# Mutations at the interface of a nanobody designed against ThiS

The target was the thiamine biosynthesis protein ThiS from Polyangiaceae: MVVIELYGVARLRAGHDHVEVEASSLGEAIQALGARCPALSPHVVEGPRLSPSYLVAVNGRHLTADPDTPLAEGDVVVLLSADAGG

The starting binder was this nanobody: EVQLVESGGGLVQPGGSLRLSCTTSTSLSSINRIGWYRQAPGKQRELVASIIDTGSTHYADSMKGRFTISRDNARNTVFLEMNNLTTEDTAVYYCNAATVRGEQLLGMYWGQGTQVTVSS

Predicted starting complex, target first:
């Protein structure tokens, strides 16, 4: 299982502070997130891709939006806004 | 800036227990996420447990039922209670903190780590 932590608008739209999904890549995780939380589409997620305004941090590592990013069991994906930059 | 200090590591026999502490330099209520990670020699750092600002917790599957994460805001401390330890739990344990504003990451901070050694 992979945990997706949500903050801000994504948390409000989803109605959850986190969601657990089965995934081995970021794209799979994002697709499962959209299926679990339809209100996130298309503003936050669309299929296996994040909207351009969003990035993730995986296990405290560098920010990415690449759907091919490998994920392992127990990873935590933190969904963050890209547009504030800092 | 957030500084994190881990403590409570040491040598323990298999089947034993330890309680790790992560003390923060700022109010714990201003920190949106605290995670415990570990790194054994020759392995990548892996998540052990996390707790977020709403109080929700998450545990890696191999830690479920054995480890408990909790927070004490009055002492600015997050705890990791580890029970029924095995030699495979031997690692340096790190505390990690994240602060956000809305959805924007403001900072990500790591402690120096505390060694846990499980050996008969």
């Amino acid at each position: 299982m992979v945990v997706i932590e949500l903050y801000g608008v994504a948390r409000l739209r989803a109605g959850h502070d986190h969601v657990e999904v089965e995934a081995s890549s970021l794209g799979e995780a994002i697709q499962a997130l959209g299926a679990r939380c339809p209100a996130l589409s298309p503003h936050v997620v669309e299929g296996p891709r994040l909207s351009p305004s969003y990035l993730v941090a995986v296990n405290g590592r560098h920010l990415t939006a690449d759907p091919d990013t490998p994920l392992a069991e127990g990873d935590v994906v933190v969904l963050l806004s890209a547009d504030a930059g800092g | 800036e957030v500084q994190l200090v881990e403590s409570g590591g040491g040598l323990v026999q298999p089947g034993g227990s330890l309680r790790l502490s992560c003390t923060t330099s700022t109010s714990l209520s201003s920190i949106n996420r605290i995670g415990w990670y570990r790194q054994a020699p020759g392995k990548q750092r892996e998540l052990v447990a996390s707790i977020i600002d709403t109080g929700s917790t998450h545990y890696a599957d191999s830690m479920k039922g054995r480890f408990t994460i909790s927070r004490d805001n009055a002492r600015n401390t997050v705890f990791l209670e580890m029970n029924n330890l095995t030699t495979e739990d031997t690692a340096v344990y790190y505390c990690n903190a994240a602060t956000v504003r809305g959805e924007q990451l403001l900072g990500m901070y790591w402690g120096q780590g505390t060694q846990v050694t499980v050996s008969s």

The site spanned strand residues of the target, including V3, E5 and L80, helical residues V9 to R11, and loop residues such as Y7, D17 and G60. Both chains are numbered sequentially, without an antibody numbering scheme. All structures and binding changes were computed, not measured.

## 1. I52L

Introducing I52L into CDR2 left predicted binding steady. Leucine lay against target E5 and D17 as isoleucine had, suggesting that either shape suited this space. The starting design remained the running best.

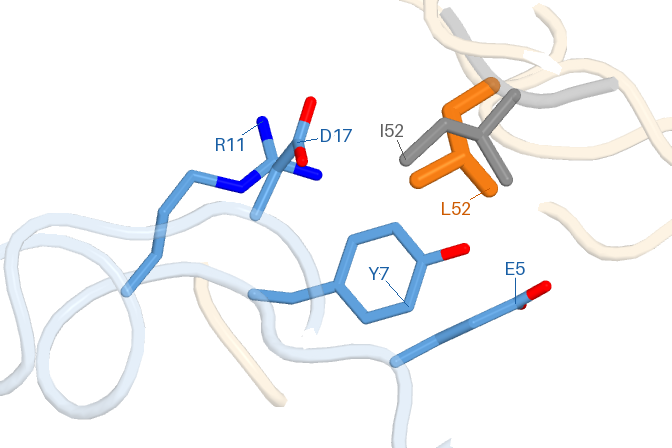
I52L with target E5, Y7, R11 and D17; in all close-ups the old side chain is gray, the new one orange and the target's residues blue. Here and below, any dashes link polar atoms that lie close in one sampled model; some don't hold up in repeat predictions, and the text doesn't count them.

## 2. E103D

With E103D in CDR3, the binder was expected to bind about equally well. The shorter aspartate lost contact with target V9 and the hydrogen bonds to the V9 and A10 backbone, but kept those to Y54 and S81. The lost bonds apparently contributed little on balance. The mutation was not retained.

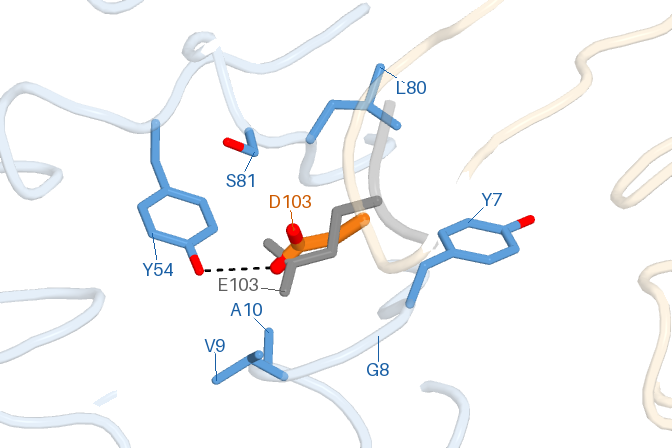
E103D with target Y7, G8, V9, A10, Y54, L80 and S81.

## 3. R33Y

For R33Y in CDR1, predicted affinity worsened greatly. Arginine had formed a salt bridge with target E5 and rested against V78. The candidate could not be placed reliably, so its contacts were unknown, but a neutral ring was plausibly a poor substitute for a long, positive side chain beside a glutamate. R33 stayed.

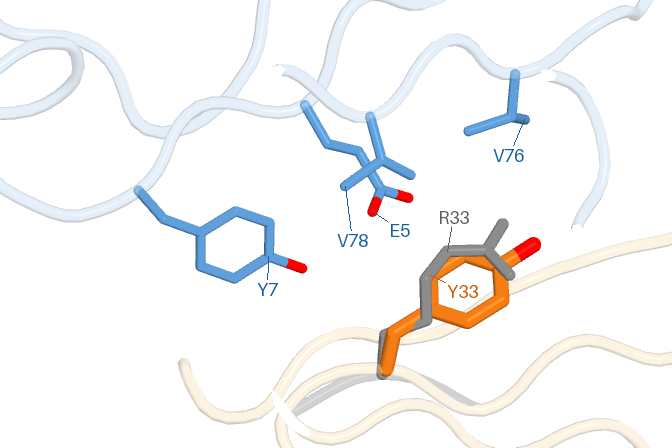
R33Y, laid onto the earlier design's pose, with target E5, Y7, V76 and V78.

## 4. S56T

In silico, S56T in CDR2 made no appreciable difference to affinity. Threonine preserved the hydrogen bond to target D17, as both residues carry a hydroxyl, and added a contact with H18 that brought no evident benefit. Serine was kept.

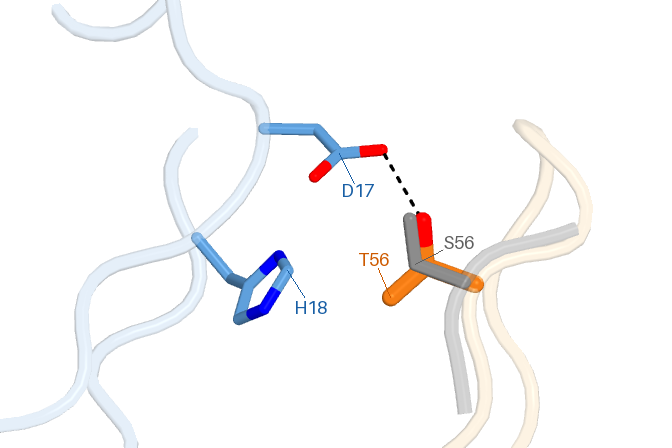
S56T with target D17 and H18.

## 5. T54R and H58L

Introducing T54R and H58L together in CDR2 loosened predicted binding. Binder T54 had hydrogen-bonded to target D17, and H58 had touched V3. Although arginine might in principle pair with D17, no dependable binding geometry emerged, and the loss could not be assigned to either mutation. Both were discarded.

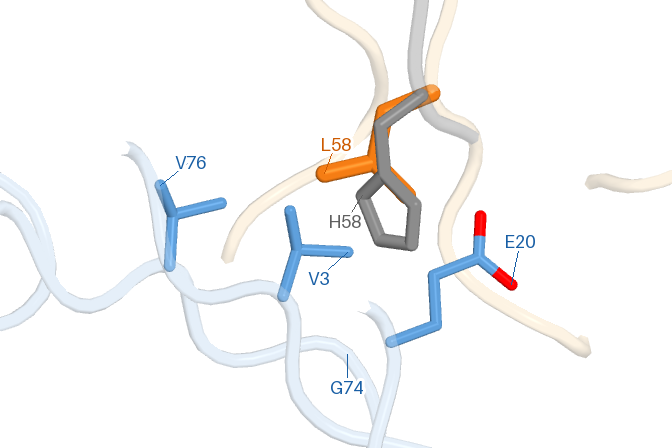
H58L with target V3, E20, G74 and V76.

## 6. V100L

With V100L in CDR3, the binder was expected to bind better. Leucine met the same target residues as valine, Y7 and L80, and its longer side chain probably filled the space against these hydrophobic surfaces more fully. Binder framework residue Y37 also gained a hydrogen bond to the backbone of target N59. This candidate became the running best.

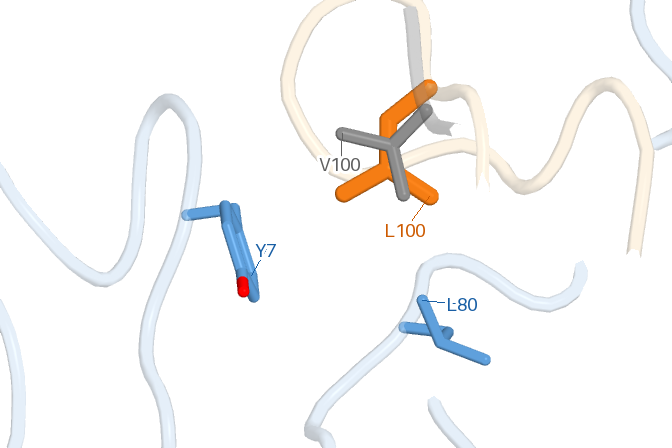
V100L with target Y7 and L80.

## 7. R33M and H58T

For R33M in CDR1 with H58T in CDR2, predicted affinity fell sharply. In the running best, R33 paired with target E5, while H58 touched V3 and V76 and hydrogen-bonded to the G74 backbone. The candidate's placement was uncertain. Losing the charge and losing the ring were both possible causes, and neither mutation was kept.

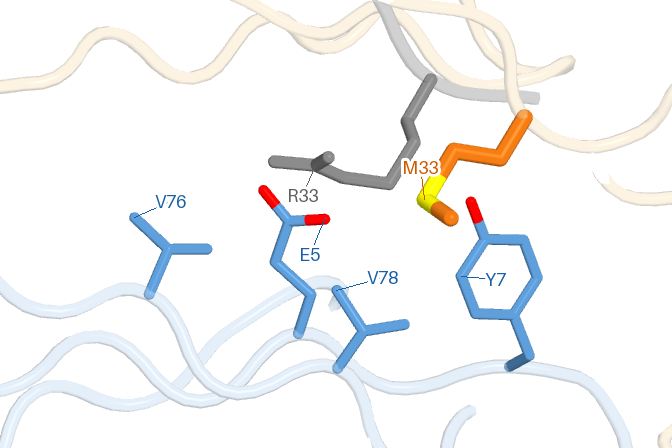
R33M with target E5, Y7, V76 and V78.

## 8. R33L

In silico, R33L alone lowered affinity greatly, again leaving no trustworthy arrangement of the complex. Leucine might have suited target V78, but it could not form the salt bridge to E5. Hydrophobic contact seemed insufficient at this CDR1 position, and arginine was retained.

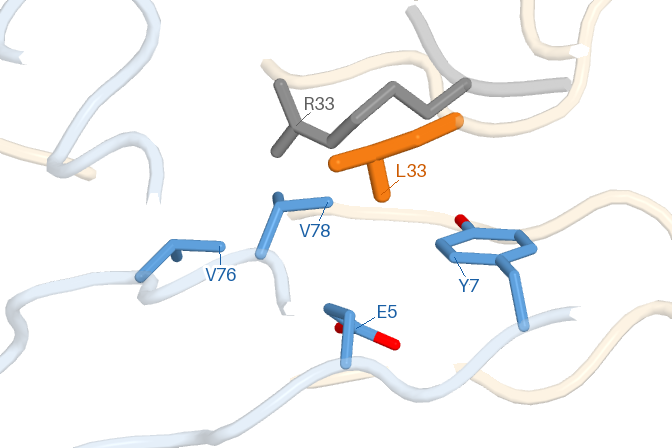
R33L with target E5, Y7, V76 and V78.

## 9. S50I and D53Y

Introducing S50I and D53Y into CDR2 weakened predicted binding. Serine had only grazed target E5 and V76, and isoleucine grazed E5 alone. Tyrosine replaced the salt bridge between D53 and target R11 with a hydrogen bond. Binder R33 and I52 gained contact with target Y7 while N32 lost it, and Y37 lost its hydrogen bonds to the target's N59 and G60 backbone. The missing charge pair was a plausible cause, though not an isolated one. The running best was unchanged.

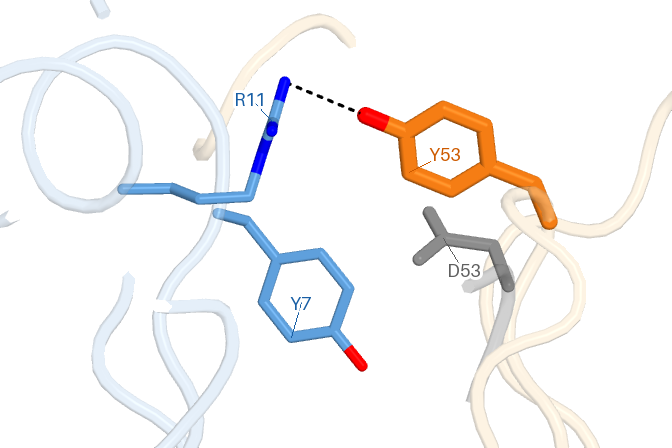
D53Y with target Y7 and R11.

## 10. E103M

With E103M in CDR3, the binder was expected to bind more tightly. Methionine gave up the hydrogen bonds to target A10 and Y54 and the contacts with Y7 and the packing against S81, while keeping the backbone hydrogen bond to S81. It lay against G8, V9, A10, Y54, L79 and L80. This largely nonpolar pocket probably favored a flexible hydrophobic side chain over either acid, since burying a charge is costly. E103M joined V100L in the running best.

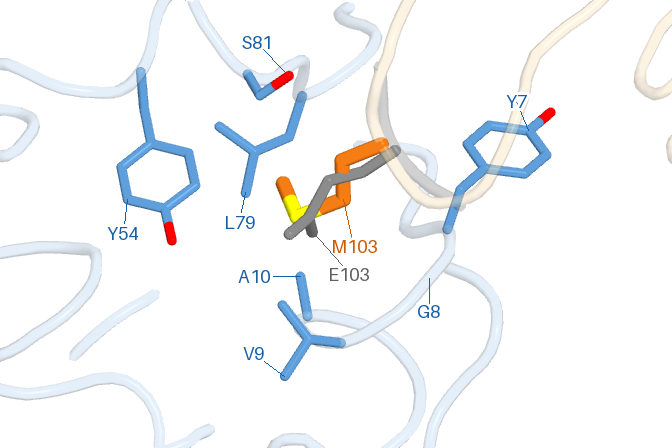
E103M with target Y7, G8, V9, A10, Y54, L79 and S81.

## 11. G102Q and L105H

For G102Q with L105H, both in CDR3, predicted affinity worsened greatly. G102 had brushed target Y7 and G8, and L105 had rested on L80. The candidate had no reliable pose to inspect. Glutamine may have crowded or reshaped the loop, or the more polar histidine may have suited L80 poorly. Both mutations were dropped.

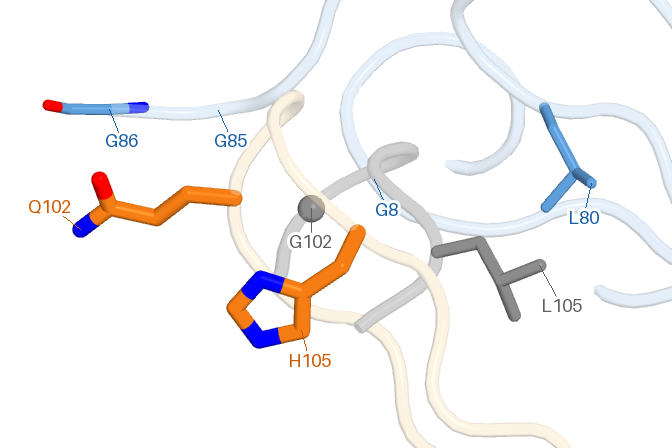
G102Q and L105H, laid onto the earlier design's pose, with target G8, L80, G85 and G86.

## 12. I52L and H58Y

In silico, I52L with H58Y in CDR2 raised affinity. Where histidine had touched only target V3, tyrosine also reached E5 and H18 and hydrogen-bonded to E5. L52 added H18 to its contacts with E5 and D17, and binder W110 gained a hydrogen bond to the target's G60 backbone. Because I52L alone had been neutral, tyrosine was the likelier contributor, although the two may have cooperated. Both entered the running best.

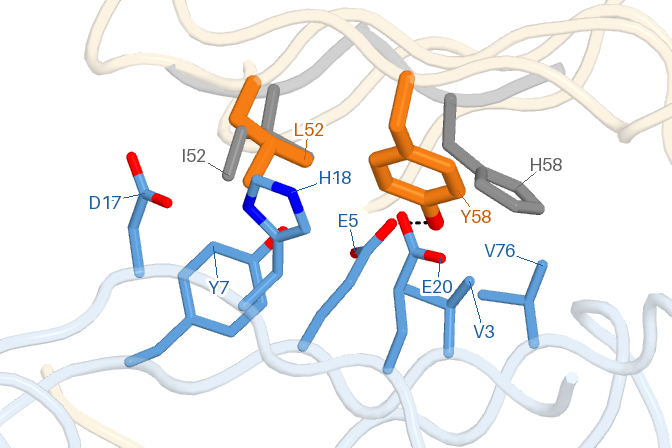
H58Y and I52L with target V3, E5, Y7, D17, H18, E20 and V76.

## 13. M108I

Introducing M108I into CDR3 left predicted binding essentially unchanged. The shorter, branched isoleucine still touched target G60 but no longer reached R61, a contact that therefore seemed dispensable. Methionine stayed.

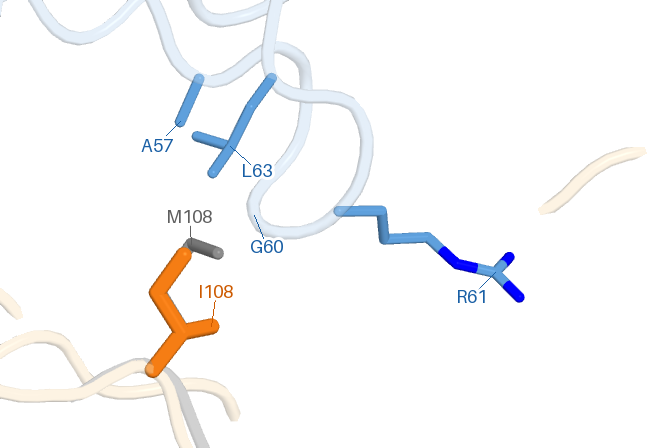
M108I with target A57, G60, R61 and L63.

## 14. R33K and G107T

With R33K in CDR1 and G107T in CDR3, the binder was expected to bind far worse. Lysine kept the salt bridge to target E5, and neither residue at 107 made steady contact. In the binder framework, Y37 lost target N59 and L47 lost V76, while R45 moved away from the like-charged R61. The local contacts did not explain the loss. Arginine's broad guanidinium group or glycine's backbone freedom may have helped seat the binder, but the candidate could not distinguish them. Neither mutation was retained.

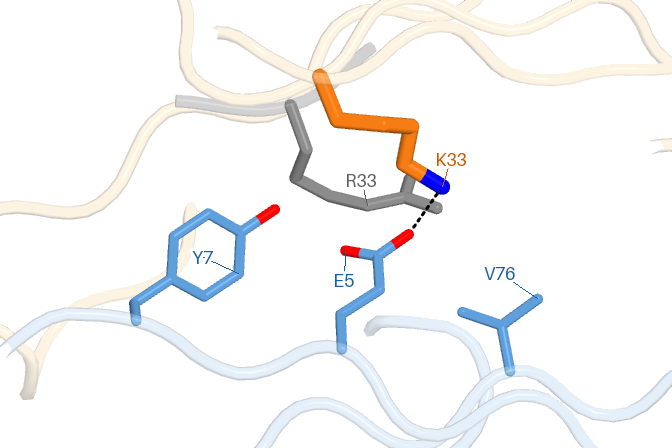
R33K with target E5, Y7 and V76.

## 15. Y58W

For Y58W in CDR2, predicted affinity dropped steeply. Tryptophan kept target V3 but lay toward E20, G74 and V76, giving up H18 and the hydrogen bond to E5. Binder L52 also lost H18. The larger ring apparently could not take up tyrosine's position, and its new contacts did not compensate. Y58 stayed.

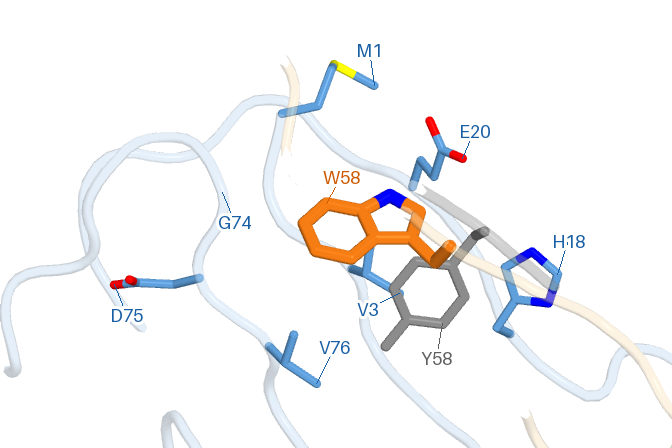
Y58W with target M1, V3, H18, E20, G74, D75 and V76.

## 16. D53W

In silico, D53W in CDR2 greatly lowered affinity. Tryptophan lay against target Y7 and R11 but could not form aspartate's salt bridge with R11. Nearby, binder L52 lost H18 and T54 no longer nestled against D17. Together with the D53Y candidate, this suggested that a small acid suited the position better than an aromatic ring. D53 was kept.

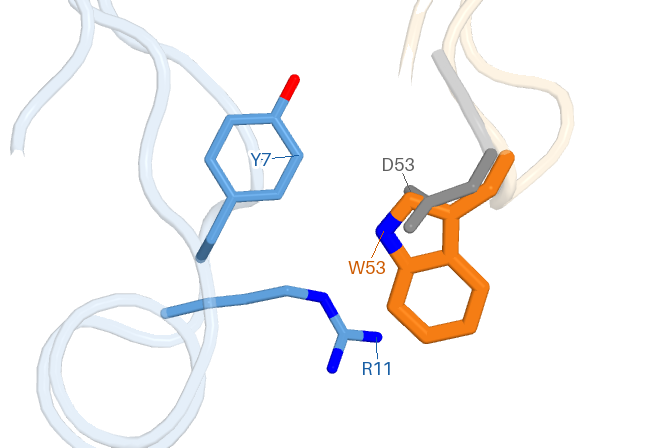
D53W with target Y7 and R11.

## 17. Y58N

Introducing Y58N into CDR2 made predicted binding much looser. Asparagine touched only target V3, losing E5 and H18, and binder L52 again lost H18. Polarity alone thus seemed inadequate, and tyrosine's advantage probably came from a ring that both covered the surface and delivered a hydroxyl to E5. The mutation was discarded.

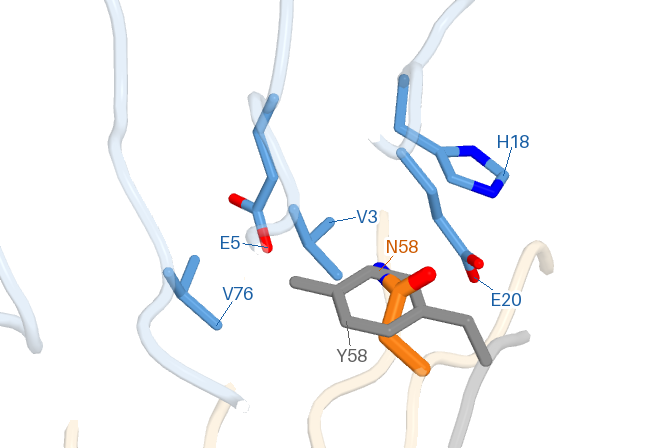
Y58N with target V3, E5, H18, E20 and V76.

## The final design and the preferences of the target

The best design overall was candidate 12, carrying I52L, H58Y, V100L and E103M. Its interface was modelled with confidence, and it was predicted to bind far better than the starting design.

Its sequence was: EVQLVESGGGLVQPGGSLRLSCTTSTSLSSINRIGWYRQAPGKQRELVASILDTGSTYYADSMKGRFTISRDNARNTVFLEMNNLTTEDTAVYYCNAATLRGMQLLGMYWGQGTQVTVSS

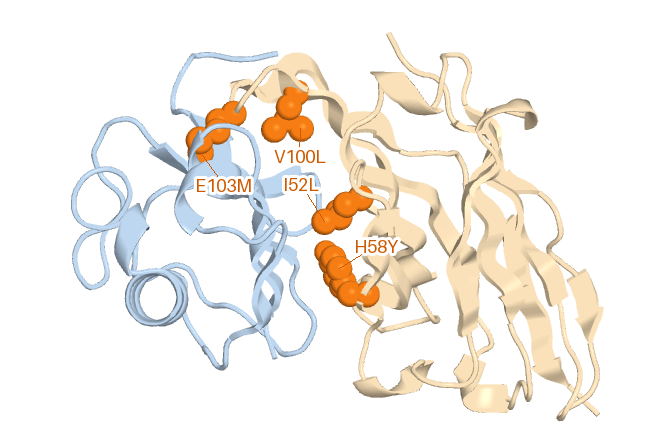
The final complex, with the target in pale blue, the binder in pale orange and the side chains that differ from the start as orange spheres.

Against the nonpolar part of the site, the predictions favored hydrophobic CDR3 side chains: leucine at 100 against target Y7 and L80, and methionine at 103 in the pocket bounded by G8, A10, Y54, L79 and L80. Against the charged part, they favored complementary partners, with binder R33 paired to target E5 and binder D53 to target R11. At 58 they favored tyrosine, spanning target V3 and H18 and hydrogen-bonding to E5. The hydroxyls of binder T54 and S56 engaged target D17 in the final design, and conservative mutations at 52, 56 and 108 were tolerated.

The predictions argued against neutral residues at 33, aromatic residues at 53, and either tryptophan or asparagine in place of Y58. Binder T54, G102, L105 and G107 were mutated only in pairs, as was R33 to lysine, so the losses predicted for those candidates supported caution without establishing what each position required.